The target is a MoaD/ThiS family protein from a Deltaproteobacteria bacterium.

Target sequence: MSIRVRFLSAFQDLTEGRKVFTVEGDRVLSALQDLEGQVPGLREKLRLSEGTIHPAYHLFLLRKGRQLLCQDLHQALEDGDELVITPVISGG

Starting nanobody, numbered sequentially along its chain: QVQLVESGGGLVQAGGSLRLSCAASGYTHSIEIMGWYRQAPGKERELVAGIIVSLGITYYADSVKGRFTISRDNAKNTVYLQMNSLKPEDTAVYYCAALDESGTGDLYWGQGTQVTVSS

Folding the sequences together gives this model.
């Protein structure tokens, strides 16, 4: 299914200013894999391992007006879901 | 140049509550993320809570979940931290931080407000 993925401005160099992508996937991980094929360098920046997001970032799932912090990349996606990739503000 | 001004710190007994405020001004780009950090003497600065302004998405450190609430005044770039059930280990200087939409990745910091929780 087609899923929208939104980046915050901290990623603008990797995305060349594009904030929203459409990806194919039935699970969070498969959607991220498709996104990584569209955005060179994203996997190295975003993921610590195959099933783990680097702790410098949060991945949120927006579903029917609700938000969920994604901690399990094997979570199934539903029609109308959106993913949001954001930096965690770090203290230095 | 973005300026952040914290207020609301003080001395409170354990189990009490405080509400911190942070007002942003001087920005030329929309503020994208605002948040609260804290630093206790001899410790590193740590995340407490954050909010993604345009989406209303909030997040918290595990140590404060269920006790602290971050919120925002939609008419202003002002965020609040409601701190309930305070413990002595919450004693720290609390800093407001912001990230704007410029894409530089530069963080803006306030000067901090002291919170002291007595037993």
């Amino acid at each position: 299914m087609s899923i929208r993925v939104r980046f915050l401005s901290a990623f603008q160099d990797l995305t060349e200013g594009r904030k929203v992508f459409t990806v194919e996937g039935d699970r969070v991980l498969s959607a991220l894999q498709d996104l990584e094929g569209q955005v060179p360098g994203l996997r190295e920046k975003l993921r610590l391992s195959e099933g783990t997001i680097h702790p410098a970032y949060h991945l949120f799932l927006l579903r029917k007006g609700r938000q969920l912090l994604c901690q399990d990349l094997h979570q199934a996606l539903e029609d109308g879901d959106e993913l949001v990739i954001t930096p965690v503000i770090s203290g230095g | 140049q973005v300026q952040l001004v914290e207020s609301g710190g003080g001395l409170v007994q354990a189990g009490g509550s405080l509400r911190l405020s942070c007002a942003a001004s001087g920005y030329t780009h929309s503020i994208e993320i605002m948040g609260w950090y804290r630093q206790a003497p001899g410790k590193e600065r740590e995340l407490v809570a954050g909010i993604i302004v345009s989406l209303g998405i909030t997040y918290y450190a595990d140590s404060v979940k269920g006790r602290f609430t971050i919120s925002r005044d939609n008419a202003k770039n002002t965020v609040y931290l409601q701190m309930n059930s305070l413990k002595p280990e919450d004693t720290a200087v609390y800093y407001c931080a912001a990230l704007d939409e410029s894409g530089t990745g530069d963080l803006y910091w306030g000067q901090g407000t002291q919170v002291t929780v007595s037993s």

All structures here are computer models, and every effect on binding is a prediction that no experiment has checked.

What happens when the binder's leucine 107, in CDR3, is changed to glutamate? Predicted binding is much stronger. Leu107 only packs against the target's Ile89, whereas Glu107 keeps that contact and hydrogen bonds to the backbone and side chain of the target's Ser90. The binder's Ala97 and Trp109 also settle against Ile89, although its Tyr37 lets go of Ser90. Glutamate probably suits this spot by offering a short nonpolar stem to the isoleucine and a polar tip to the serine. This variant becomes the incumbent, the best design so far and the basis for the next trial.

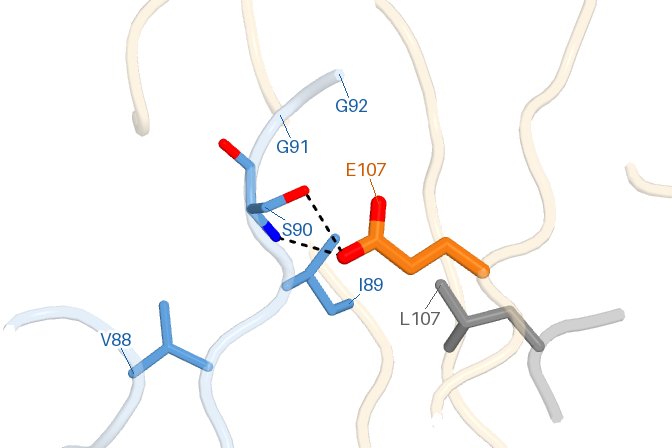
Leucine 107 to glutamate, with the old side chain in gray, the new one in orange and target residues Val88 to Gly92 in blue. These views use one predicted model apiece and draw its polar contacts as dashes; a bond that most other predictions lack is treated as absent in the text.

How does the binder fare with isoleucine 57 to valine, alanine 98 to isoleucine, leucine 99 to lysine and glutamate 107 to glycine? It scores below the incumbent. Gly107 bonds to the target's Ser90 only through its backbone and no longer packs on Ile89. In CDR2, the shorter Val57 still reaches the target's Leu62 and Gln67 but misses Phe60, while Lys99 places a charge beside the target's nonpolar Pro87 and Ile89. Any of these could contribute.

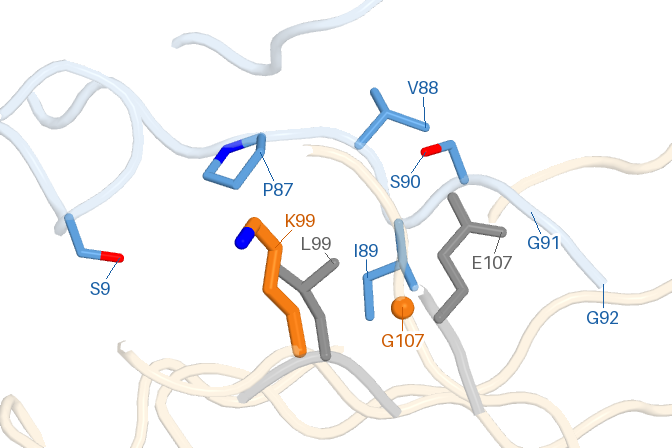
Glutamate 107 to glycine and leucine 99 to lysine, with target Ser9 and Pro87 to Gly92.

What about glutamate 32 to arginine, glycine 56 to serine, aspartate 100 to tyrosine and glutamate 101 to tyrosine? The calculation strongly disfavors the set. In the incumbent, CDR1's Glu32 packs on the target's Leu8 and Ser9 and hydrogen bonds to that serine's backbone and side chain. Reversing its charge may disrupt this arrangement, but the variant has no reliable modeled placement, so its contacts cannot be read.

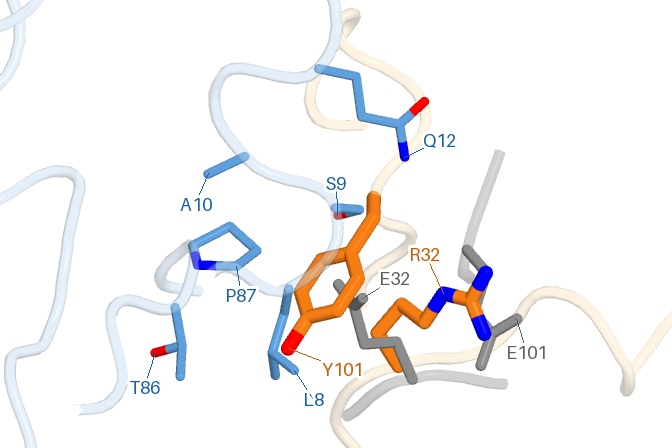
Glutamate 32 to arginine and glutamate 101 to tyrosine, overlaid on the earlier design's pose near target Leu8, Ser9 and Gln12.

Suppose the only substitution is isoleucine 33 to tyrosine, in CDR1? It is predicted to be severely damaging. Ile33 rests against the target's Pro87 and Ile89, but Tyr33 touches only Ile89, and the binder's Tyr37 loses its hydrogen bond to the Ile89 backbone. A long, flat ring seems to fit here less well than a compact, branched side chain.

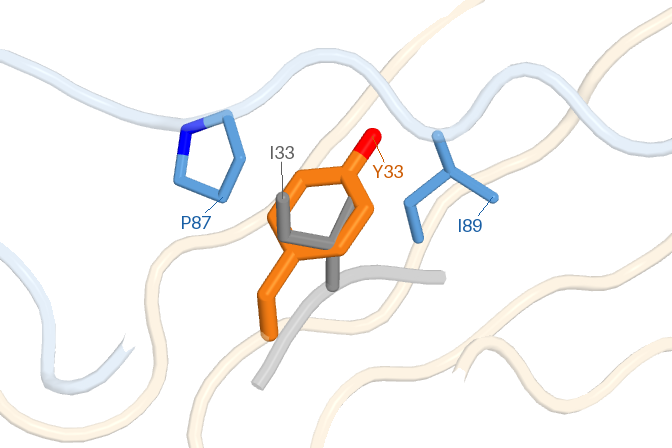
Isoleucine 33 to tyrosine, beside target Pro87 and Ile89.

What follows from leucine 99 to arginine, in CDR3? Predicted binding is weaker. Arg99 packs on the target's Pro87 and Ile89 just as leucine does, so the contacts alone do not explain the drop. One plausible cost is holding a charged group, which prefers water, against a nonpolar surface.

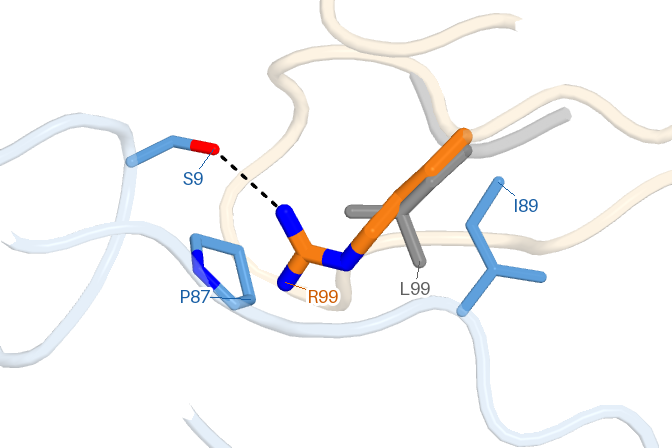
Leucine 99 to arginine, with target Ser9, Pro87 and Ile89.

How does CDR2 respond to serine 54 to aspartate, leucine 55 to tyrosine, glycine 56 to proline and isoleucine 57 to arginine? The variant underperforms badly in silico. Tyr55 leaves the target's Val84 to pack on Arg6 and hydrogen bond to Glu82. Arg57 retains the target's Leu62 but gives up Phe60 and Gln67, and neither Asp54 nor Pro56 makes a lasting contact. Lost nonpolar packing may outweigh the new bond, and proline could also strain the loop.

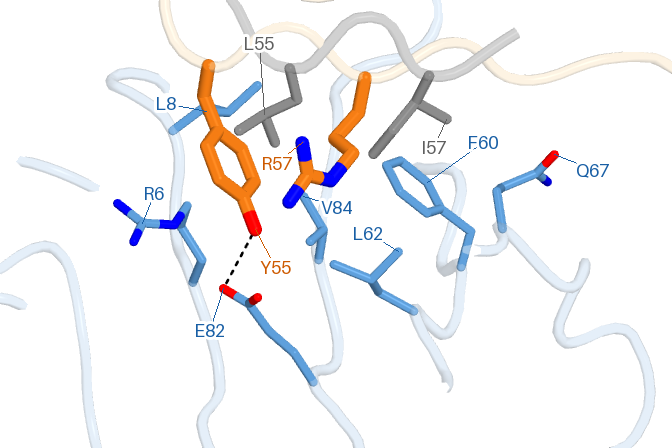
Isoleucine 57 to arginine and leucine 55 to tyrosine, with target Arg6, Phe60, Leu62, Gln67, Glu82 and Val84.

Where does glutamate 107 to phenylalanine leave the design? It scores below the incumbent. The ring packs on the target's Val88 and Ile89 but cannot reproduce glutamate's hydrogen bonds to Ser90, and the binder's Leu99 slips off Ile89. Together with the leucine and glycine results, this suggests that position 107 benefits from a side chain able to bond to the serine.

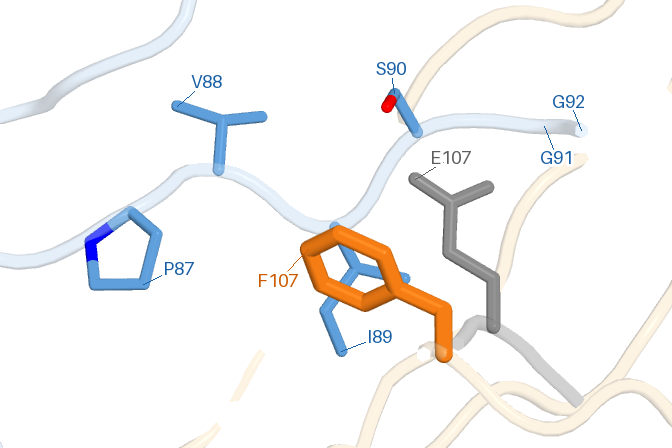
Glutamate 107 to phenylalanine, alongside target Pro87 to Gly92.

What comes of combining glutamate 32 to threonine, glycine 56 to tyrosine, isoleucine 57 to leucine and glycine 103 to threonine? Predicted binding is far weaker. Thr32 bonds to the side chain of the target's Ser9 but loses the backbone bond and the packing on Leu8 and Ser9. Leu57, like valine before it, misses the target's Phe60. Tyr56 and Thr103 find no stable partner, and a new salt bridge from the binder's Glu101 to the target's Lys19 does not rescue the set.

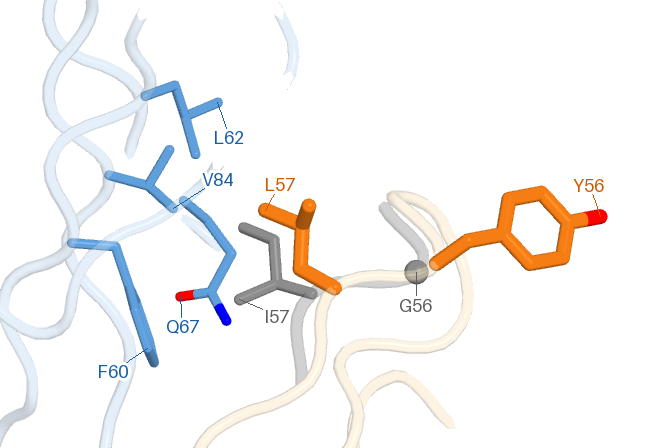
Isoleucine 57 to leucine and glycine 56 to tyrosine, with target Phe60, Leu62, Gln67 and Val84.

What is the effect of aspartate 100 to glutamate, in CDR3? The calculation disfavors it. Asp100 only grazes the target's Ser9, and Glu100 has no consistent contact. The telling changes lie elsewhere: the binder's Glu101 pairs with the target's Lys19, while Glu32 loses its packing and backbone bond at Ser9. The longer side chain may act indirectly, by unsettling its neighbors.

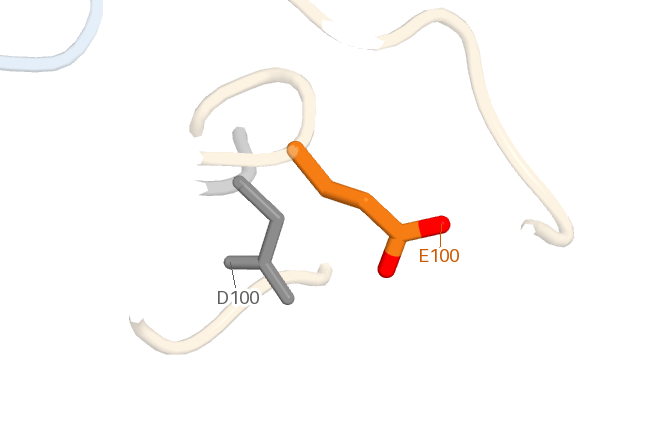
Aspartate 100 to glutamate, with no target residue near enough to be drawn.

And leucine 99 to methionine? This outperforms the incumbent in silico. Met99 covers the same target residues, Pro87 and Ile89, while the binder's Ile33 gains packing on the target's Leu8 and the backbone of its Ser102 bonds to the target's Gln12. Methionine is flexible like arginine but nonpolar like leucine, which may let it adapt to the surface without burying a charge. Met99 joins Glu107 in the new incumbent.

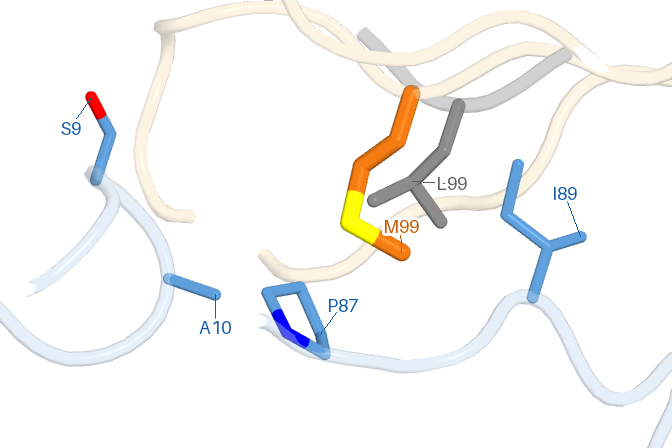
Leucine 99 to methionine, with target Ser9, Ala10, Pro87 and Ile89.

What do threonine 28 to valine, valine 53 to isoleucine, methionine 99 to glutamine and glutamate 101 to asparagine do together? They weaken predicted binding. Positions 28 and 53 stay clear of the target, and the backbone of Asn101 takes over from Ser102 in bonding to the target's Gln12. Gln99 still packs on the target's Pro87 and Ile89, now with a polar amide. That fits a nonpolar preference at 99, although this trial cannot isolate it.

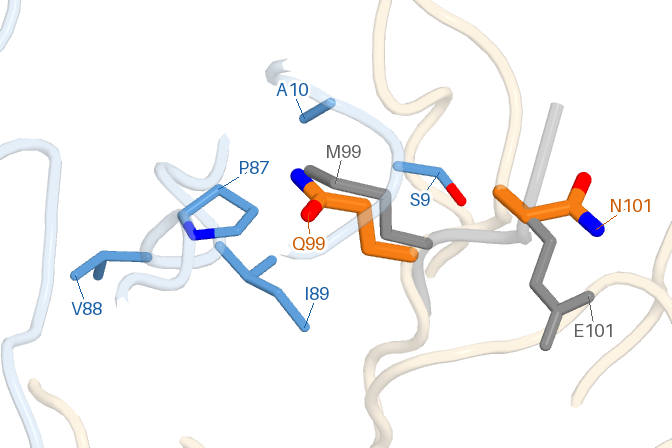
Methionine 99 to glutamine and glutamate 101 to asparagine, with target Ser9, Ala10 and Pro87 to Ile89.

How about glutamate 32 to leucine, leucine 55 to glycine, tyrosine 59 to phenylalanine and serine 102 to phenylalanine? The variant scores far below the incumbent, and the model cannot place it with confidence. Leucine lacks the carboxylate with which Glu32 bonds to the target's Ser9, and glycine removes the side chain lying on the target's Arg6 and Val84. Phe59 keeps the ring that met the target's His58 and Phe60, but its individual effect is unknown.

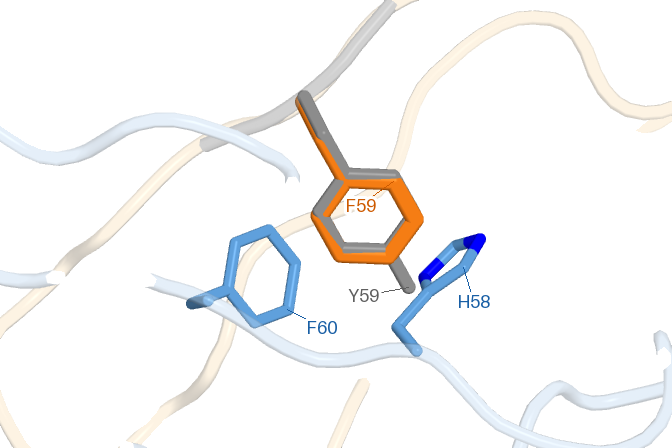
Tyrosine 59 to phenylalanine, overlaid on the earlier design's pose beside target His58 and Phe60.

What if the substitutions are tyrosine 59 to serine, alanine 97 to leucine, glutamate 101 to glutamine and glycine 103 to tyrosine? They are predicted to be highly damaging, again leaving no dependable model of the complex. Serine removes the ring that packs on the target's His58 and Phe60. Leucine and tyrosine add bulk where Ala97 meets the target's Ile89 and Gly103 skims its Ser9, Ala10 and Gln12. Lost packing and crowding are both possible causes.

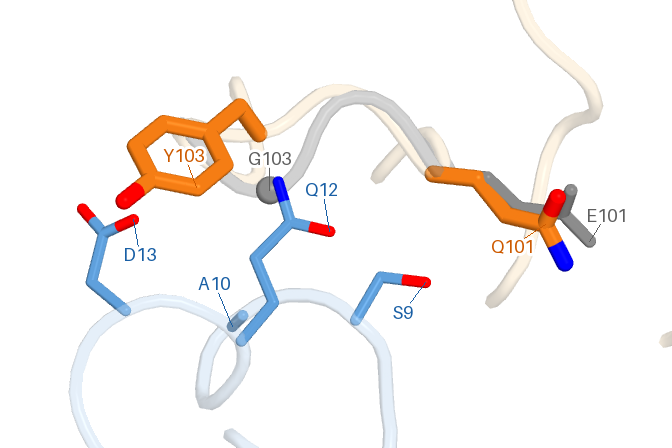
Glycine 103 to tyrosine and glutamate 101 to glutamine, overlaid on the earlier design's pose near target Ser9, Ala10, Gln12 and Asp13.

What does glycine 103 to serine, in CDR3, do alone? It underperforms the incumbent in silico. Where glycine only brushes the target's helix, Ser103 packs on its Gln12, and the backbone bond to Gln12 passes from the binder's Ser102 to Glu101. The loop appears to adjust without gaining a bond from the new hydroxyl.

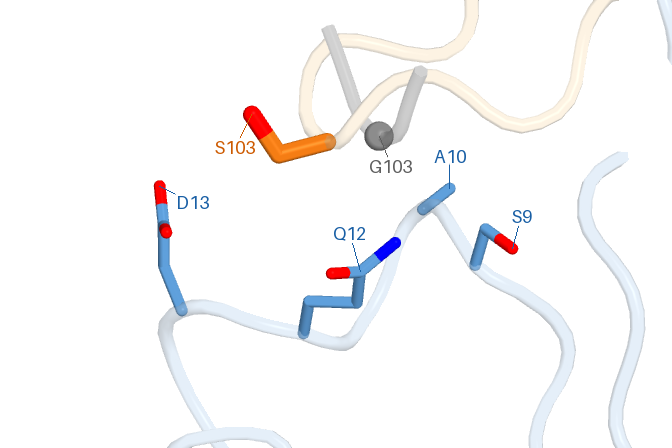
Glycine 103 to serine, with target Ser9, Ala10, Gln12 and Asp13.

And glycine 103 to phenylalanine? Predicted binding is much weaker. Phe103 also packs on the target's Gln12, but the binder's Glu32 loses its hydrogen bonds and packing at the target's Ser9. The ring offers no polar interaction in return, and the disturbance to Glu32 is the likeliest cost.

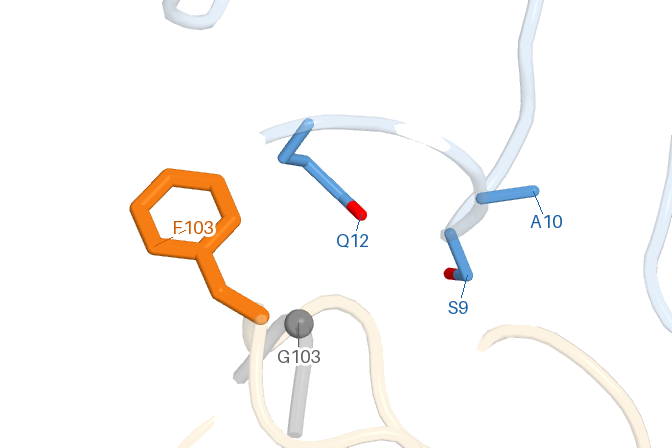
Glycine 103 to phenylalanine, with target Ser9, Ala10 and Gln12.

What of glycine 103 to proline? It is disfavored by the calculation. Pro103 lies only loosely against the target's Ser9, Ala10, Gln12 and Asp13, and the bond to Gln12 again moves from the binder's Ser102 to Glu101. Proline may constrain the loop while adding no firm contact.

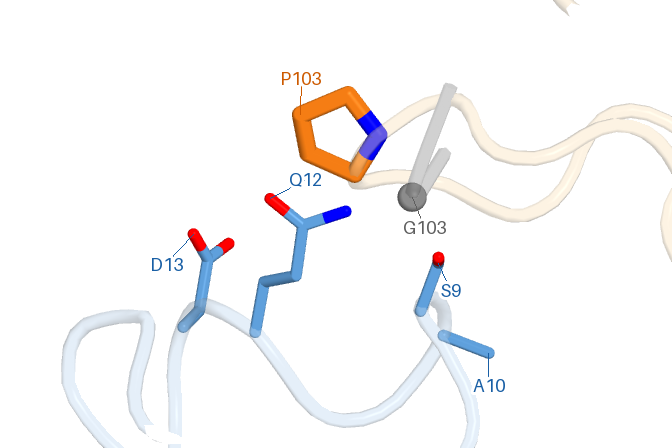
Glycine 103 to proline, with target Ser9, Ala10, Gln12 and Asp13.

How do methionine 34 to asparagine, serine 54 to aspartate, glutamate 101 to aspartate and glycine 103 to histidine fare? The combination is predicted to be advantageous. His103 packs on the target's Gln12 and hydrogen bonds to its Asp13, a bond that serine, phenylalanine and proline do not make. The backbone of Asp101 bonds to the target's Ser9, while Asn34 and Asp54 have no persistent contact. The new bonds plausibly offset the loss of Ser102's bond to Gln12 and Glu32's packing on the target's Leu8, though no single substitution can be credited. All four enter the incumbent.

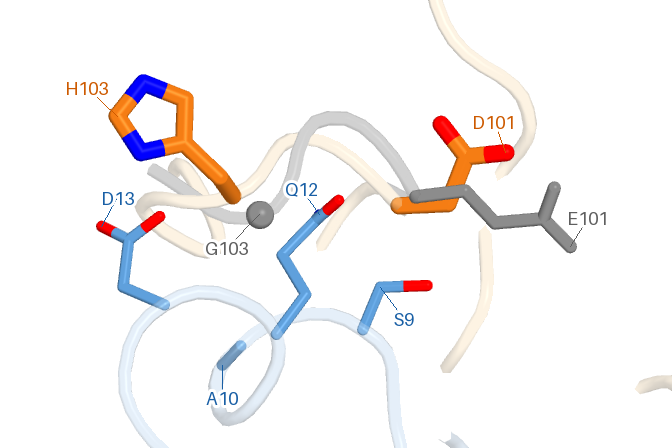
Glycine 103 to histidine and glutamate 101 to aspartate, with target Ser9, Ala10, Gln12 and Asp13.

What happens with glutamate 32 to histidine? The design scores far below the incumbent. His32 packs on the target's Leu8 but abandons Ser9, and the binder's Ile33 loses Leu8. With position 32 changed on its own, this is direct support for the inference that glutamate's reach and hydrogen bonds to Ser9 help anchor the interface.

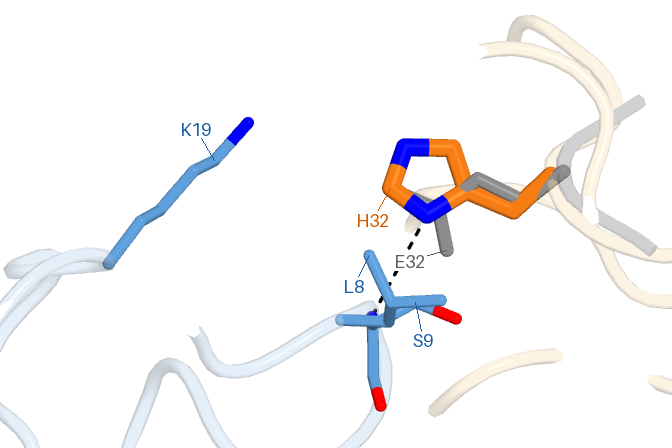
Glutamate 32 to histidine, with target Leu8, Ser9 and Lys19.

And alanine 97 to tryptophan, at the base of CDR3? The calculation heavily disfavors it. Ala97 packs on the target's Ile89, whereas Trp97 merely brushes Val88. The binder's Met99 also loses Ile89, and its Glu107 loses the bonds to the backbone of the target's Ser90 and Gly91. The large ring probably crowds this stretch of the target out of position.

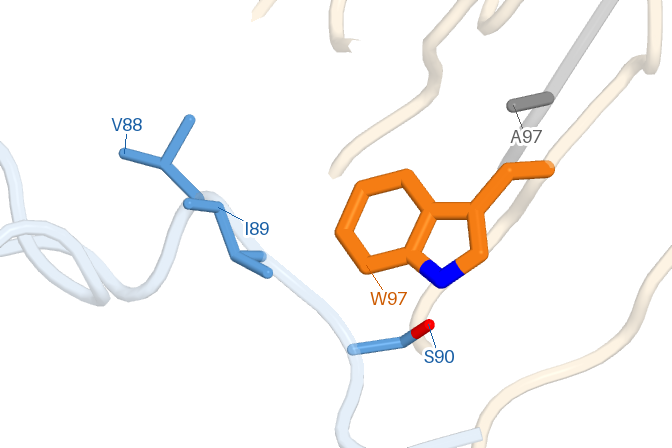
Alanine 97 to tryptophan, with target Val88, Ile89 and Ser90.

The best design overall therefore carries methionine 34 to asparagine, serine 54 to aspartate, leucine 99 to methionine, glutamate 101 to aspartate, glycine 103 to histidine and leucine 107 to glutamate. Its interface is modeled with confidence, and its predicted binding is far stronger than that of the starting nanobody.

Final sequence: QVQLVESGGGLVQAGGSLRLSCAASGYTHSIEINGWYRQAPGKERELVAGIIVDLGITYYADSVKGRFTISRDNAKNTVYLQMNSLKPEDTAVYYCAAMDDSHTGDEYWGQGTQVTVSS

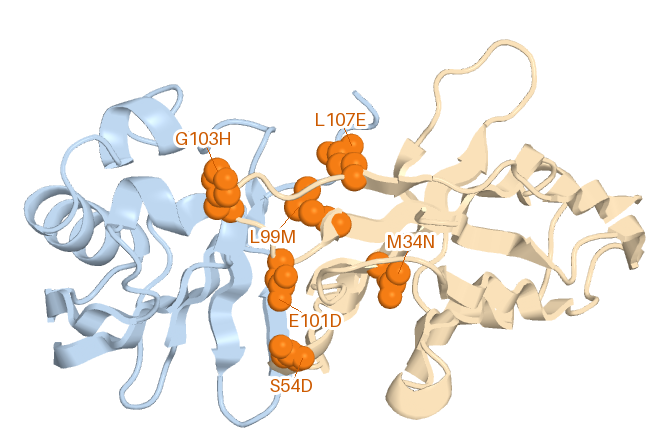
The whole final complex, with the target in pale blue, the binder in pale orange and the side chains that differ from the start as orange spheres.

What, then, does this target want from a binder? Around its Pro87 and Ile89, the predictions favor closely fitted nonpolar side chains: compact Ile33, small Ala97 and flexible Met99, supported by the framework's Tyr37 and Trp109. They also favor two glutamates, Glu107 bonding to the target's Ser90 and Gly91, and Glu32 bonding to its Ser9. At the target's helix, they favor Asp101 and His103, with the histidine reaching Asp13, though only as part of a combined change. Across the target's strands, the best model keeps the binder's Ile52, Leu55, Ile57 and Tyr59 packed on the surface formed by His58, Phe60, Leu62, Val84 and Thr86. The evidence there is less direct, since those binder residues are never changed singly.

The predictions argue against large rings at binder positions 33 and 97, charged or polar ends at 99, a longer side chain at 100, replacements at 103 that form no hydrogen bond, and any substitution that costs Glu32 or Glu107 its bonds to the target's serines.